Our target was the molybdopterin synthase sulfur carrier subunit from Gemmatimonadota: MGGRSICISPKLPYTPRLADPSPTITKFQCNVSISVNTVFFALYRDLVGESTLAVDLPVGATVADLVEELRGRGAPFDSLPTDPAVAVNQTYAMLDERLGTGDEVAFIPPVAGG

Our starting binder was this nanobody, numbered sequentially along its chain: QVQLQESGGGLVQPGGSLRLSCAASGSIEGFDFLGWYRQDPGKGRELVALISSDGMGFYAGSVKGRFTISRDNAKNTVYLEMSSLKPEDTAVYYCNAEKTRSLTTSLNFWGQGTQVTVSS

Structure prediction before any mutation:
């Protein structure tokens, strides 16, 4: 169908209609959320106790939304800065950059220069 | 205390390539990040690239795809391979070694800088 669909993302109860006149079976994939991989270095790694962490976010989420999601989990994540330096797929990114499923978001401790 | 010495700067035509080296006076394995910064006269230093102790590189958007940072722990040296150089890349390039002390502070060691000039 067109570029927009109303998506229902239940665990169980929705069964798509598979008996239609089209011979091509197309699975409708509804993505109400994205999944990003966070990566932590140095003291961030020590703080959170993991080097990587998968995080689910709403479609359209930004780096800032990821930071808020993590900090909202409470300790130890609430010790993360509100405006950390981050890289998305190994390129430094602003807090307003949009994320997509499979993005790697690295949290990098304070950089020199300040 | 580590001392850092950059080399490999110079004059190059647009589209050209250079390899910067940064030799450390001691082991680089104790630092959380090694990196390259650049500075225009009268401005602050701008991050160009960082490399983690695990060897993962991170880049400013303006240089991604053109520059590659690497490290050789046995030689205590970090490199910046620069290709497809543009006049905008003209700057003094500084090597930095960083050890994180807290979530808001770090210990930094700087080299003296090497000039890169990209012009016809």
């Amino acid at each position: 169908m067109g570029g927009r669909s109303i998506c229902i993302s239940p665990k169980l109860p929705y069964t798509p209609r598979l008996a239609d006149p089209s011979p091509t079976i197309t699975k409708f994939q509804c993505n109400v959320s994205i999944s990003v991989n966070t990566v932590f270095f140095a003291l961030y790694r020590d703080l959170v106790g993991e080097s990587t962490l998968a995080v689910d976010l709403p479609v359209g989420a930004t780096v800032a939304d990821l930071v808020e999601e993590l900090r909202g989990r409470g300790a130890p994540f609430d010790s993360l800065p509100t405006d950390p330096a981050v890289a998305v797929n190994q390129t430094y990114a602003m807090l307003d950059e949009r994320l997509g499923t499979g993005d790697e978001v690295a949290f990098i401790p304070p950089v020199a220069g300040g | 205390q580590v001392q850092l010495q950059e080399s490999g700067g110079g004059l190059v035509q647009p589209g050209g390539s250079l390899r910067l080296s940064c030799a450390a006076s001691g082991s680089i394995e104790g630092f959380d990040f090694l990196g390259w910064y650049r500075q225009d006269p009268g401005k602050g230093r701008e991050l160009v690239a960082l490399i983690s102790s695990d060897g993962m590189g991170f880049y400013a958007g303006s240089v991604k795809g053109r520059f590659t940072i690497s490290r050789d722990n046995a030689k205590n040296t970090v490199y910046l391979e620069m290709s497809s150089l543009k006049p905008e890349d003209t700057a003094v390039y500084y090597c930095n070694a960083e050890k994180t002390r807290s979530l808001t502070t770090s210990l930094n060691f700087w080299g003296q800088g090497t000039q890169v000039t990209v012009s016809s």

Every structure and every effect on binding you will meet here came from computation, not from experiment.

The first design carried S52->D, F58->Y and N96->D, and its predicted recognition of the target was far poorer. In the nanobody's CDR2, F58 had nestled among target F41, A87, Q90, Y92, A106 and I108, with S52 also against F41. The variant could not be placed reliably, but a hydroxyl and new charges plausibly suited this largely greasy patch badly. The starting nanobody remained the incumbent, our best so far.

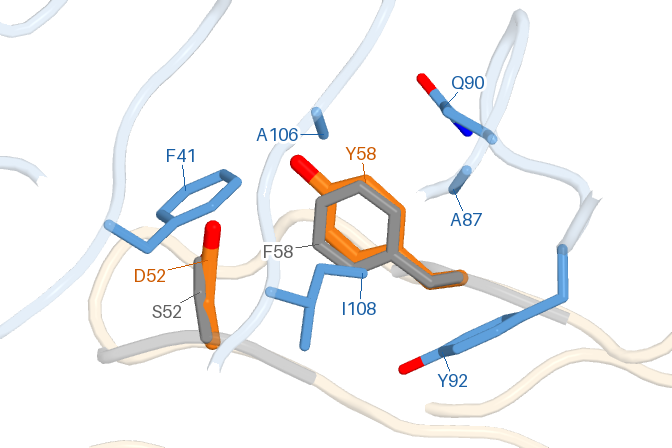
F58->Y and S52->D beside target F41, Y92 and I108, with old side chains gray, new ones orange and target residues blue. In every panel, a dashed line is a polar contact in that particular model; only those that persist from model to model count as bonds in the text.

Next came D32->F, D54->V and F58->M. Think of these as a large downgrade to predicted binding. No dependable structure emerged, but valine could not keep the salt bridge from binder D54 to target R45, and methionine gave up the ring at 58. Either loss may have mattered.

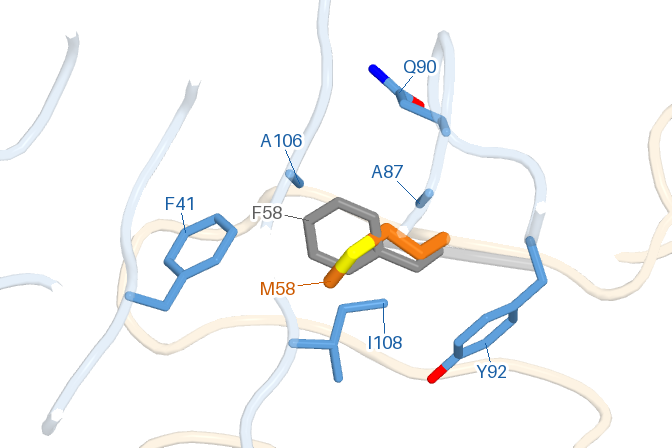
F58->M among target F41, A87, Y92 and I108.

With R101->L and N108->H, both in CDR3, the modelled grip tightened. Position 101 still only grazed target L43, and 108 still rested on target A112, although binder L103 gained target P81. Those contacts explained little, and neither mutation could claim the credit alone. Both were carried forward in the new incumbent.

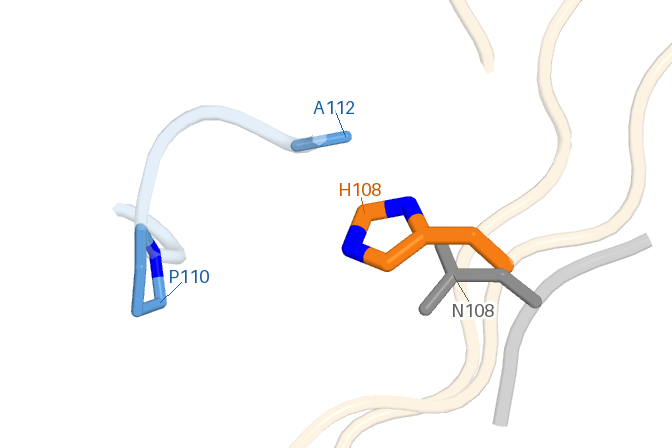
N108->H near target P110 and A112.

For this binder, M56->F with the reversions L101->R and H108->N hindered predicted binding. The new CDR2 ring lay against target F41, where methionine had met Q90, and binder L103 lost target P81. Fresh contacts with target A42 and V111 apparently did not compensate, though undoing the CDR3 pair could have been the whole story.

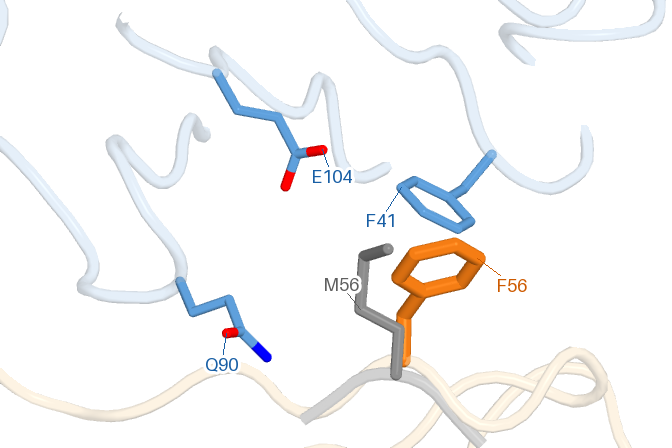
M56->F beside target F41, Q90 and E104.

In the design with L50->F, S52->H and S106->D, the computed bond was far weaker than in the incumbent. Binder position 50 switched from target Y92 to I108, 52 stayed on F41, and 106 still skimmed P109 and P110. The contacts gave no clear cause; perhaps the rings crowded CDR2, or the charge sat poorly near the prolines.

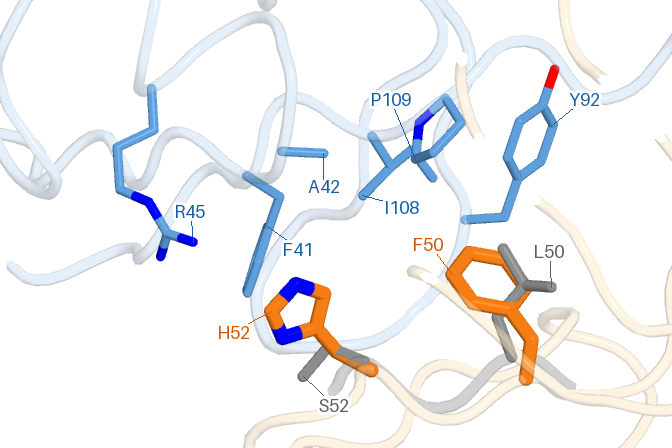
L50->F and S52->H near target F41, Y92 and I108.

When introduced into CDR1, D32->M and F33->M had essentially no effect on predicted binding, and the incumbent stayed. M32 kept target A42, while M33 held target I108 and P109 but let go of F41. A long, flexible hydrophobic chain seemed able to stand in for the ring, at least in this pairing.

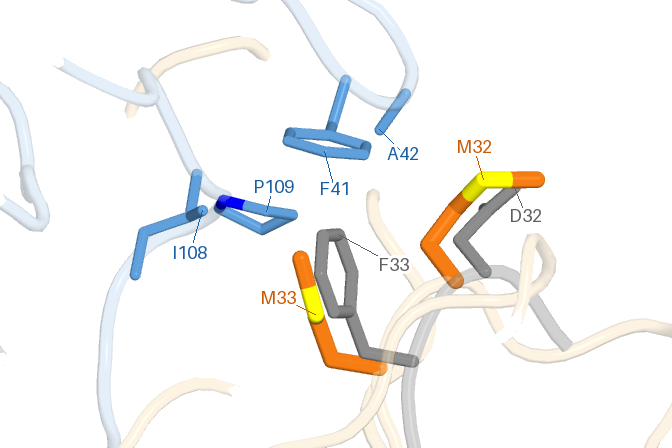
F33->M and D32->M beside target F41, A42, I108 and P109.

With F33->A, F58->L and L101->I, modelled recognition was much poorer. The new contacts were uncertain, but the binder's two phenylalanines had both leaned on target F41 and I108. Shrinking them together probably left that hydrophobic surface poorly covered.

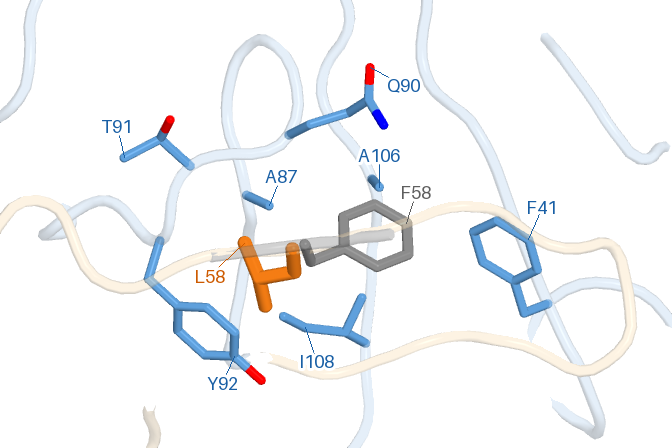
F58->L, overlaid on the incumbent's pose, with target F41, A87, A106 and I108.

Now take F58->R with L101->I, and think of it as a steep downgrade to expected binding. There was no trustworthy pose to inspect. Binder L101 had hardly reached the target, so the likelier culprit was arginine's charge where F58 had met target F41, A87, A106 and I108.

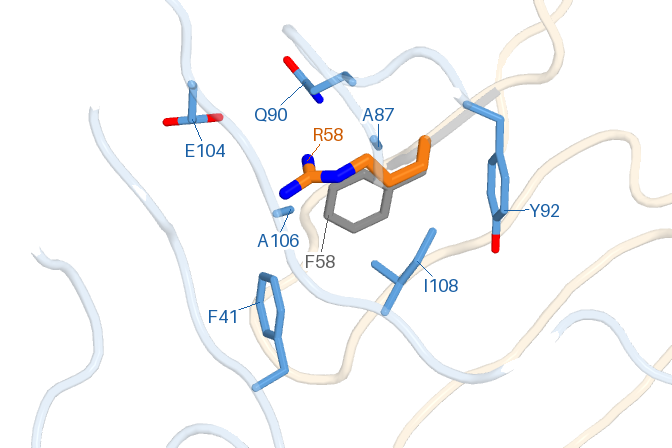
F58->R, overlaid on the incumbent's pose, with target F41, E104, A106 and I108.

With D54->E and L103->Y, the predicted grip tightened. In the incumbent, D54 had merely brushed target F41; glutamate, one carbon longer, reached a salt bridge with target R45. In CDR3, Y103 traded target L43 and P81 for L47 and S79 while staying against Y44. It also hydrogen-bonded to the backbone of target P76 and, through its own backbone, to Y44. Either mutation could have driven the gain, and both entered the incumbent.

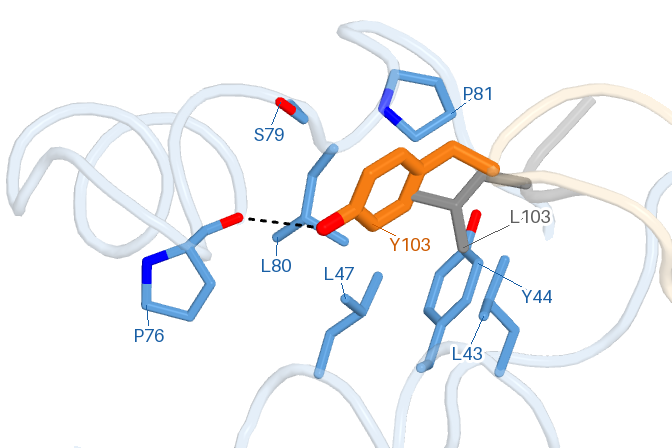
L103->Y among target Y44, L47, P76, S79 and P81.

For that binder, F33->H with Y59->F greatly hindered computed binding. F59 kept its backbone hydrogen bonds to target Q90 and Y92, which needed no hydroxyl. But H33 lost target I108, and binder L47 and L50 lost their hold on target V111, I108 and P109. That pointed toward the more polar histidine, without isolating it.

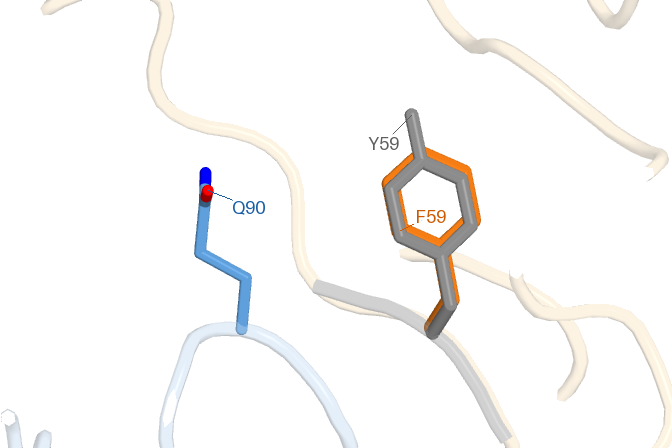
Y59->F beside target Q90.

In the design with D32->L, Y59->V and Y103->N, the predicted bond was much weaker than the incumbent's, and the complex was left unsettled. Asparagine was presumably too short and polar to replace tyrosine against target Y44, L47 and S79. Valine might also have disturbed the backbone pairing with target Q90 and Y92.

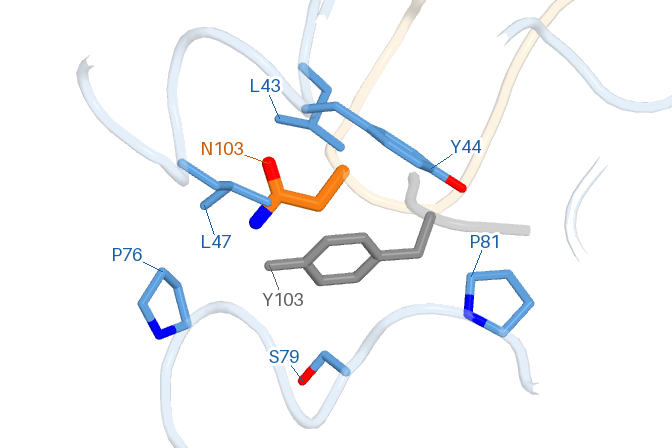
Y103->N, overlaid on the incumbent's pose, with target Y44, L47, P76 and S79.

When introduced into CDR3, L101->V and S106->Y severely impaired modelled binding. Tyrosine did settle onto target P109 and P110, but V101 made no lasting contact, binder L50 lost target I108 and P109, and binder Y103 lost its backbone bond to target Y44. The bulky ring may have bought its contacts by displacing others.

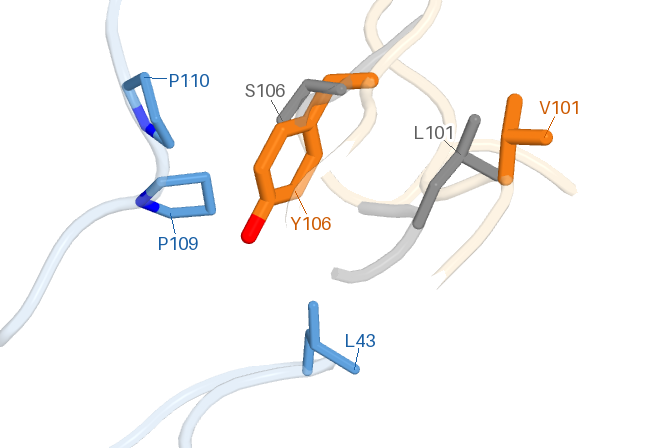
S106->Y and L101->V near target L43, P109 and P110.

With F33->L, T100->V and Y103->V, predicted recognition was poorer. V100 gained packing against target L43 and P109, but L33 surrendered target F41 and I108. V103 touched target Y44 and P81 without the tyrosine's hydrogen bonds, and binder L47 and L50 lost contacts too. The smaller side chains seemingly cost more than V100 returned.

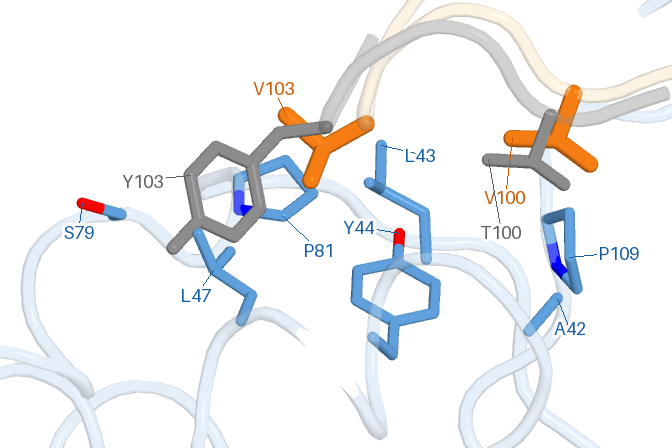
Y103->V and T100->V among target L43, Y44, P81 and P109.

Then came L50->Y and G57->E in CDR2, a major downgrade to computed binding. L50 had lain against target I108 and P109, and G57 had bonded to target Q90 through its backbone. Without a credible model of the variant, we could only suspect that these close approaches left little room for larger, polar groups.

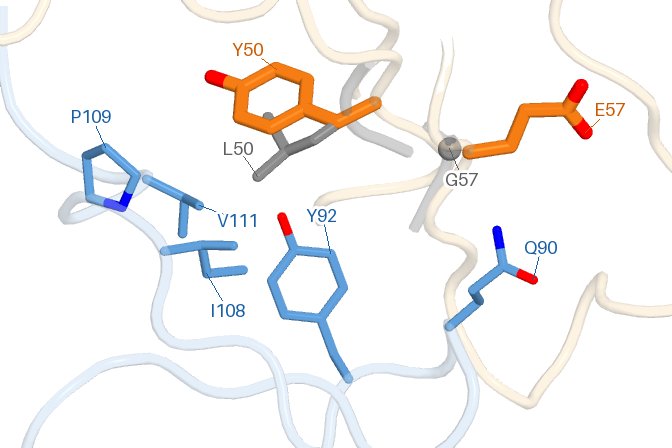
L50->Y and G57->E near target Q90, Y92, I108 and P109.

With T100->E, Y103->L and S106->V, the expected grip tightened. Where threonine had scarcely touched, E100 lay along target L43 and hydrogen-bonded to its backbone. L103 returned to target L43, Y44 and P81, and V106 put a compact hydrophobic group on target P110. Binder F58 also regained target Y92. Together these gains apparently outweighed the tyrosine's lost hydrogen bonds, and this design became the incumbent.

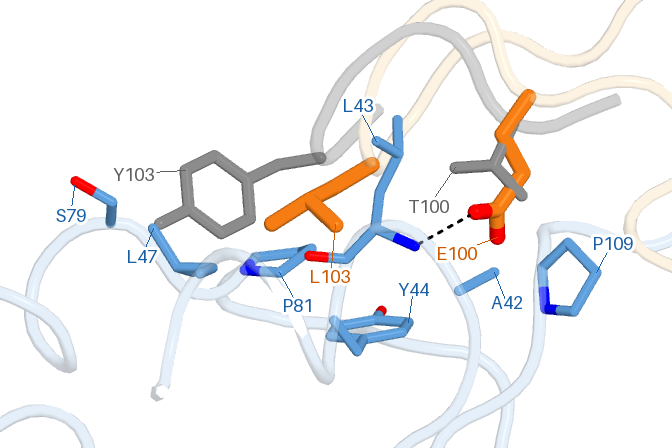
Y103->L and T100->E among target A42, L43, Y44 and P81.

For this binder, M56->R with H108->N hindered predicted binding. R56 kept target F41 and even added a salt bridge to target E104. However, N108 drew back from target A112, binder F58 lost target Y92, and framework K64 lost its bond to the backbone of target N89. Both designs that restored N108 had slipped, suggesting that histidine was useful, though it was never tested alone.

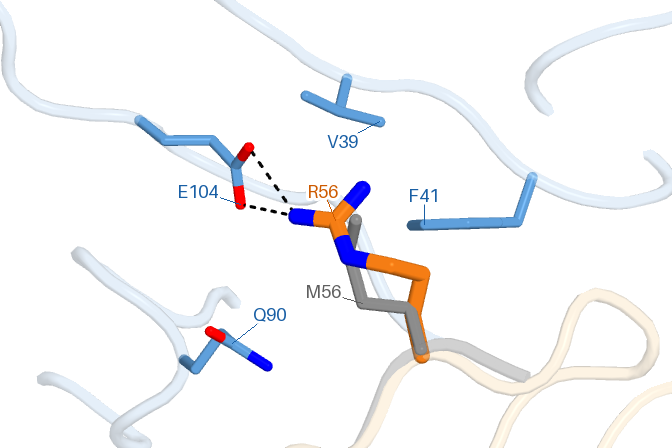
M56->R beside target F41, Q90 and E104.

In the design with G57->L, E100->T and L103->F, the modelled bond was far weaker than the incumbent's. No convincing arrangement was found. Threonine removed the carboxylate that had reached the backbone of target L43, and leucine may have crowded the glycine's place beside target Q90. The role of F103 remained unclear.

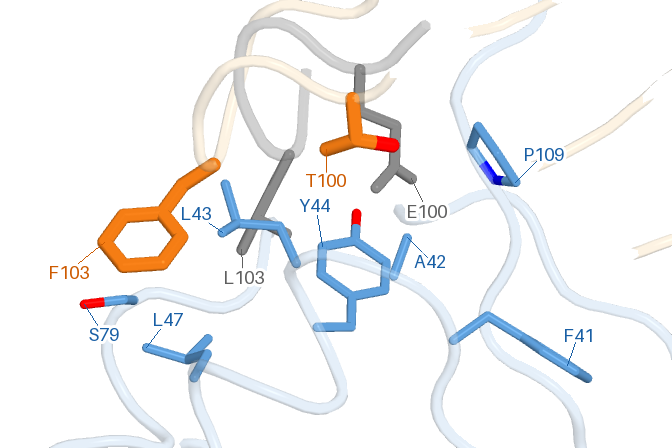
L103->F and E100->T near target L43, Y44, L47 and S79.

When introduced into the incumbent, F33->L and S102->L sharply impaired predicted binding, leaving the geometry in doubt. F33 had covered target F41 and P109, whereas S102 had only skirted target L43. Leucine at 33 had lost F41 before and may have done so again, but a reshaped CDR3 was also possible.

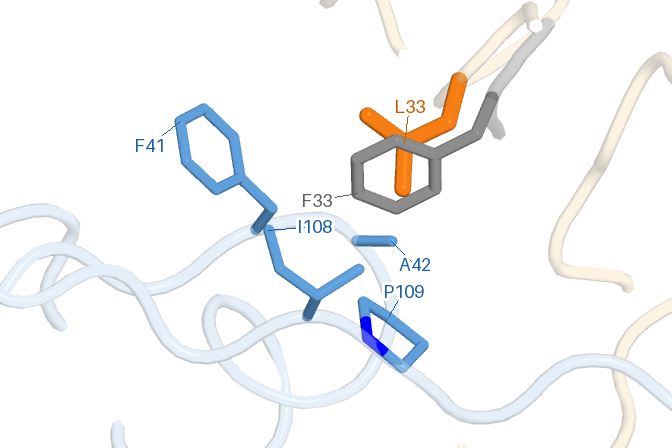
F33->L beside target F41, A42, I108 and P109.

So the best design overall carried D54->E, T100->E, R101->L, S106->V and N108->H. It was predicted to bind far better than the start, with a confidently modelled interface.

Here was its sequence: QVQLQESGGGLVQPGGSLRLSCAASGSIEGFDFLGWYRQDPGKGRELVALISSEGMGFYAGSVKGRFTISRDNAKNTVYLEMSSLKPEDTAVYYCNAEKELSLTTVLHFWGQGTQVTVSS

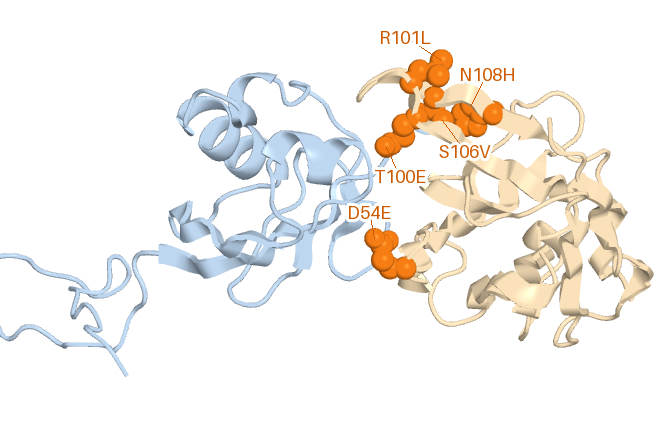
The whole final complex, with the target pale blue, the binder pale orange and the side chains that differ from the start as orange spheres.

What, then, did this target want? Mutations always came in groups, so the lessons for single positions were inferences. The predictions favored hydrophobic cover over target F41, I108 and P109, supplied by binder F58, F33 and L50, with methionine a possible substitute at 33. Around that core they favored backbone bonds from binder G57 and Y59 to the target's Q90 to Y92 stretch, and glutamate at 54 reaching target R45. The framework took part too, with K64 bonding to target N89 and T91, and Y37, L47 and W110 gathered around target V111 and A112.

In CDR3, the predictions favored glutamate at 100 for the backbone of target L43, leucine at 101, and leucine or tyrosine at 103 against target Y44. A compact valine at 106 suited target P110, as histidine at 108 suited target A112. They disfavored designs that replaced F58 or G57, put small or polar residues at 33, shortened 103, or brought rings or charges to 52 and 106 or rings to 50. And a new contact, even a salt bridge, was no guarantee of better predicted binding when established ones gave way.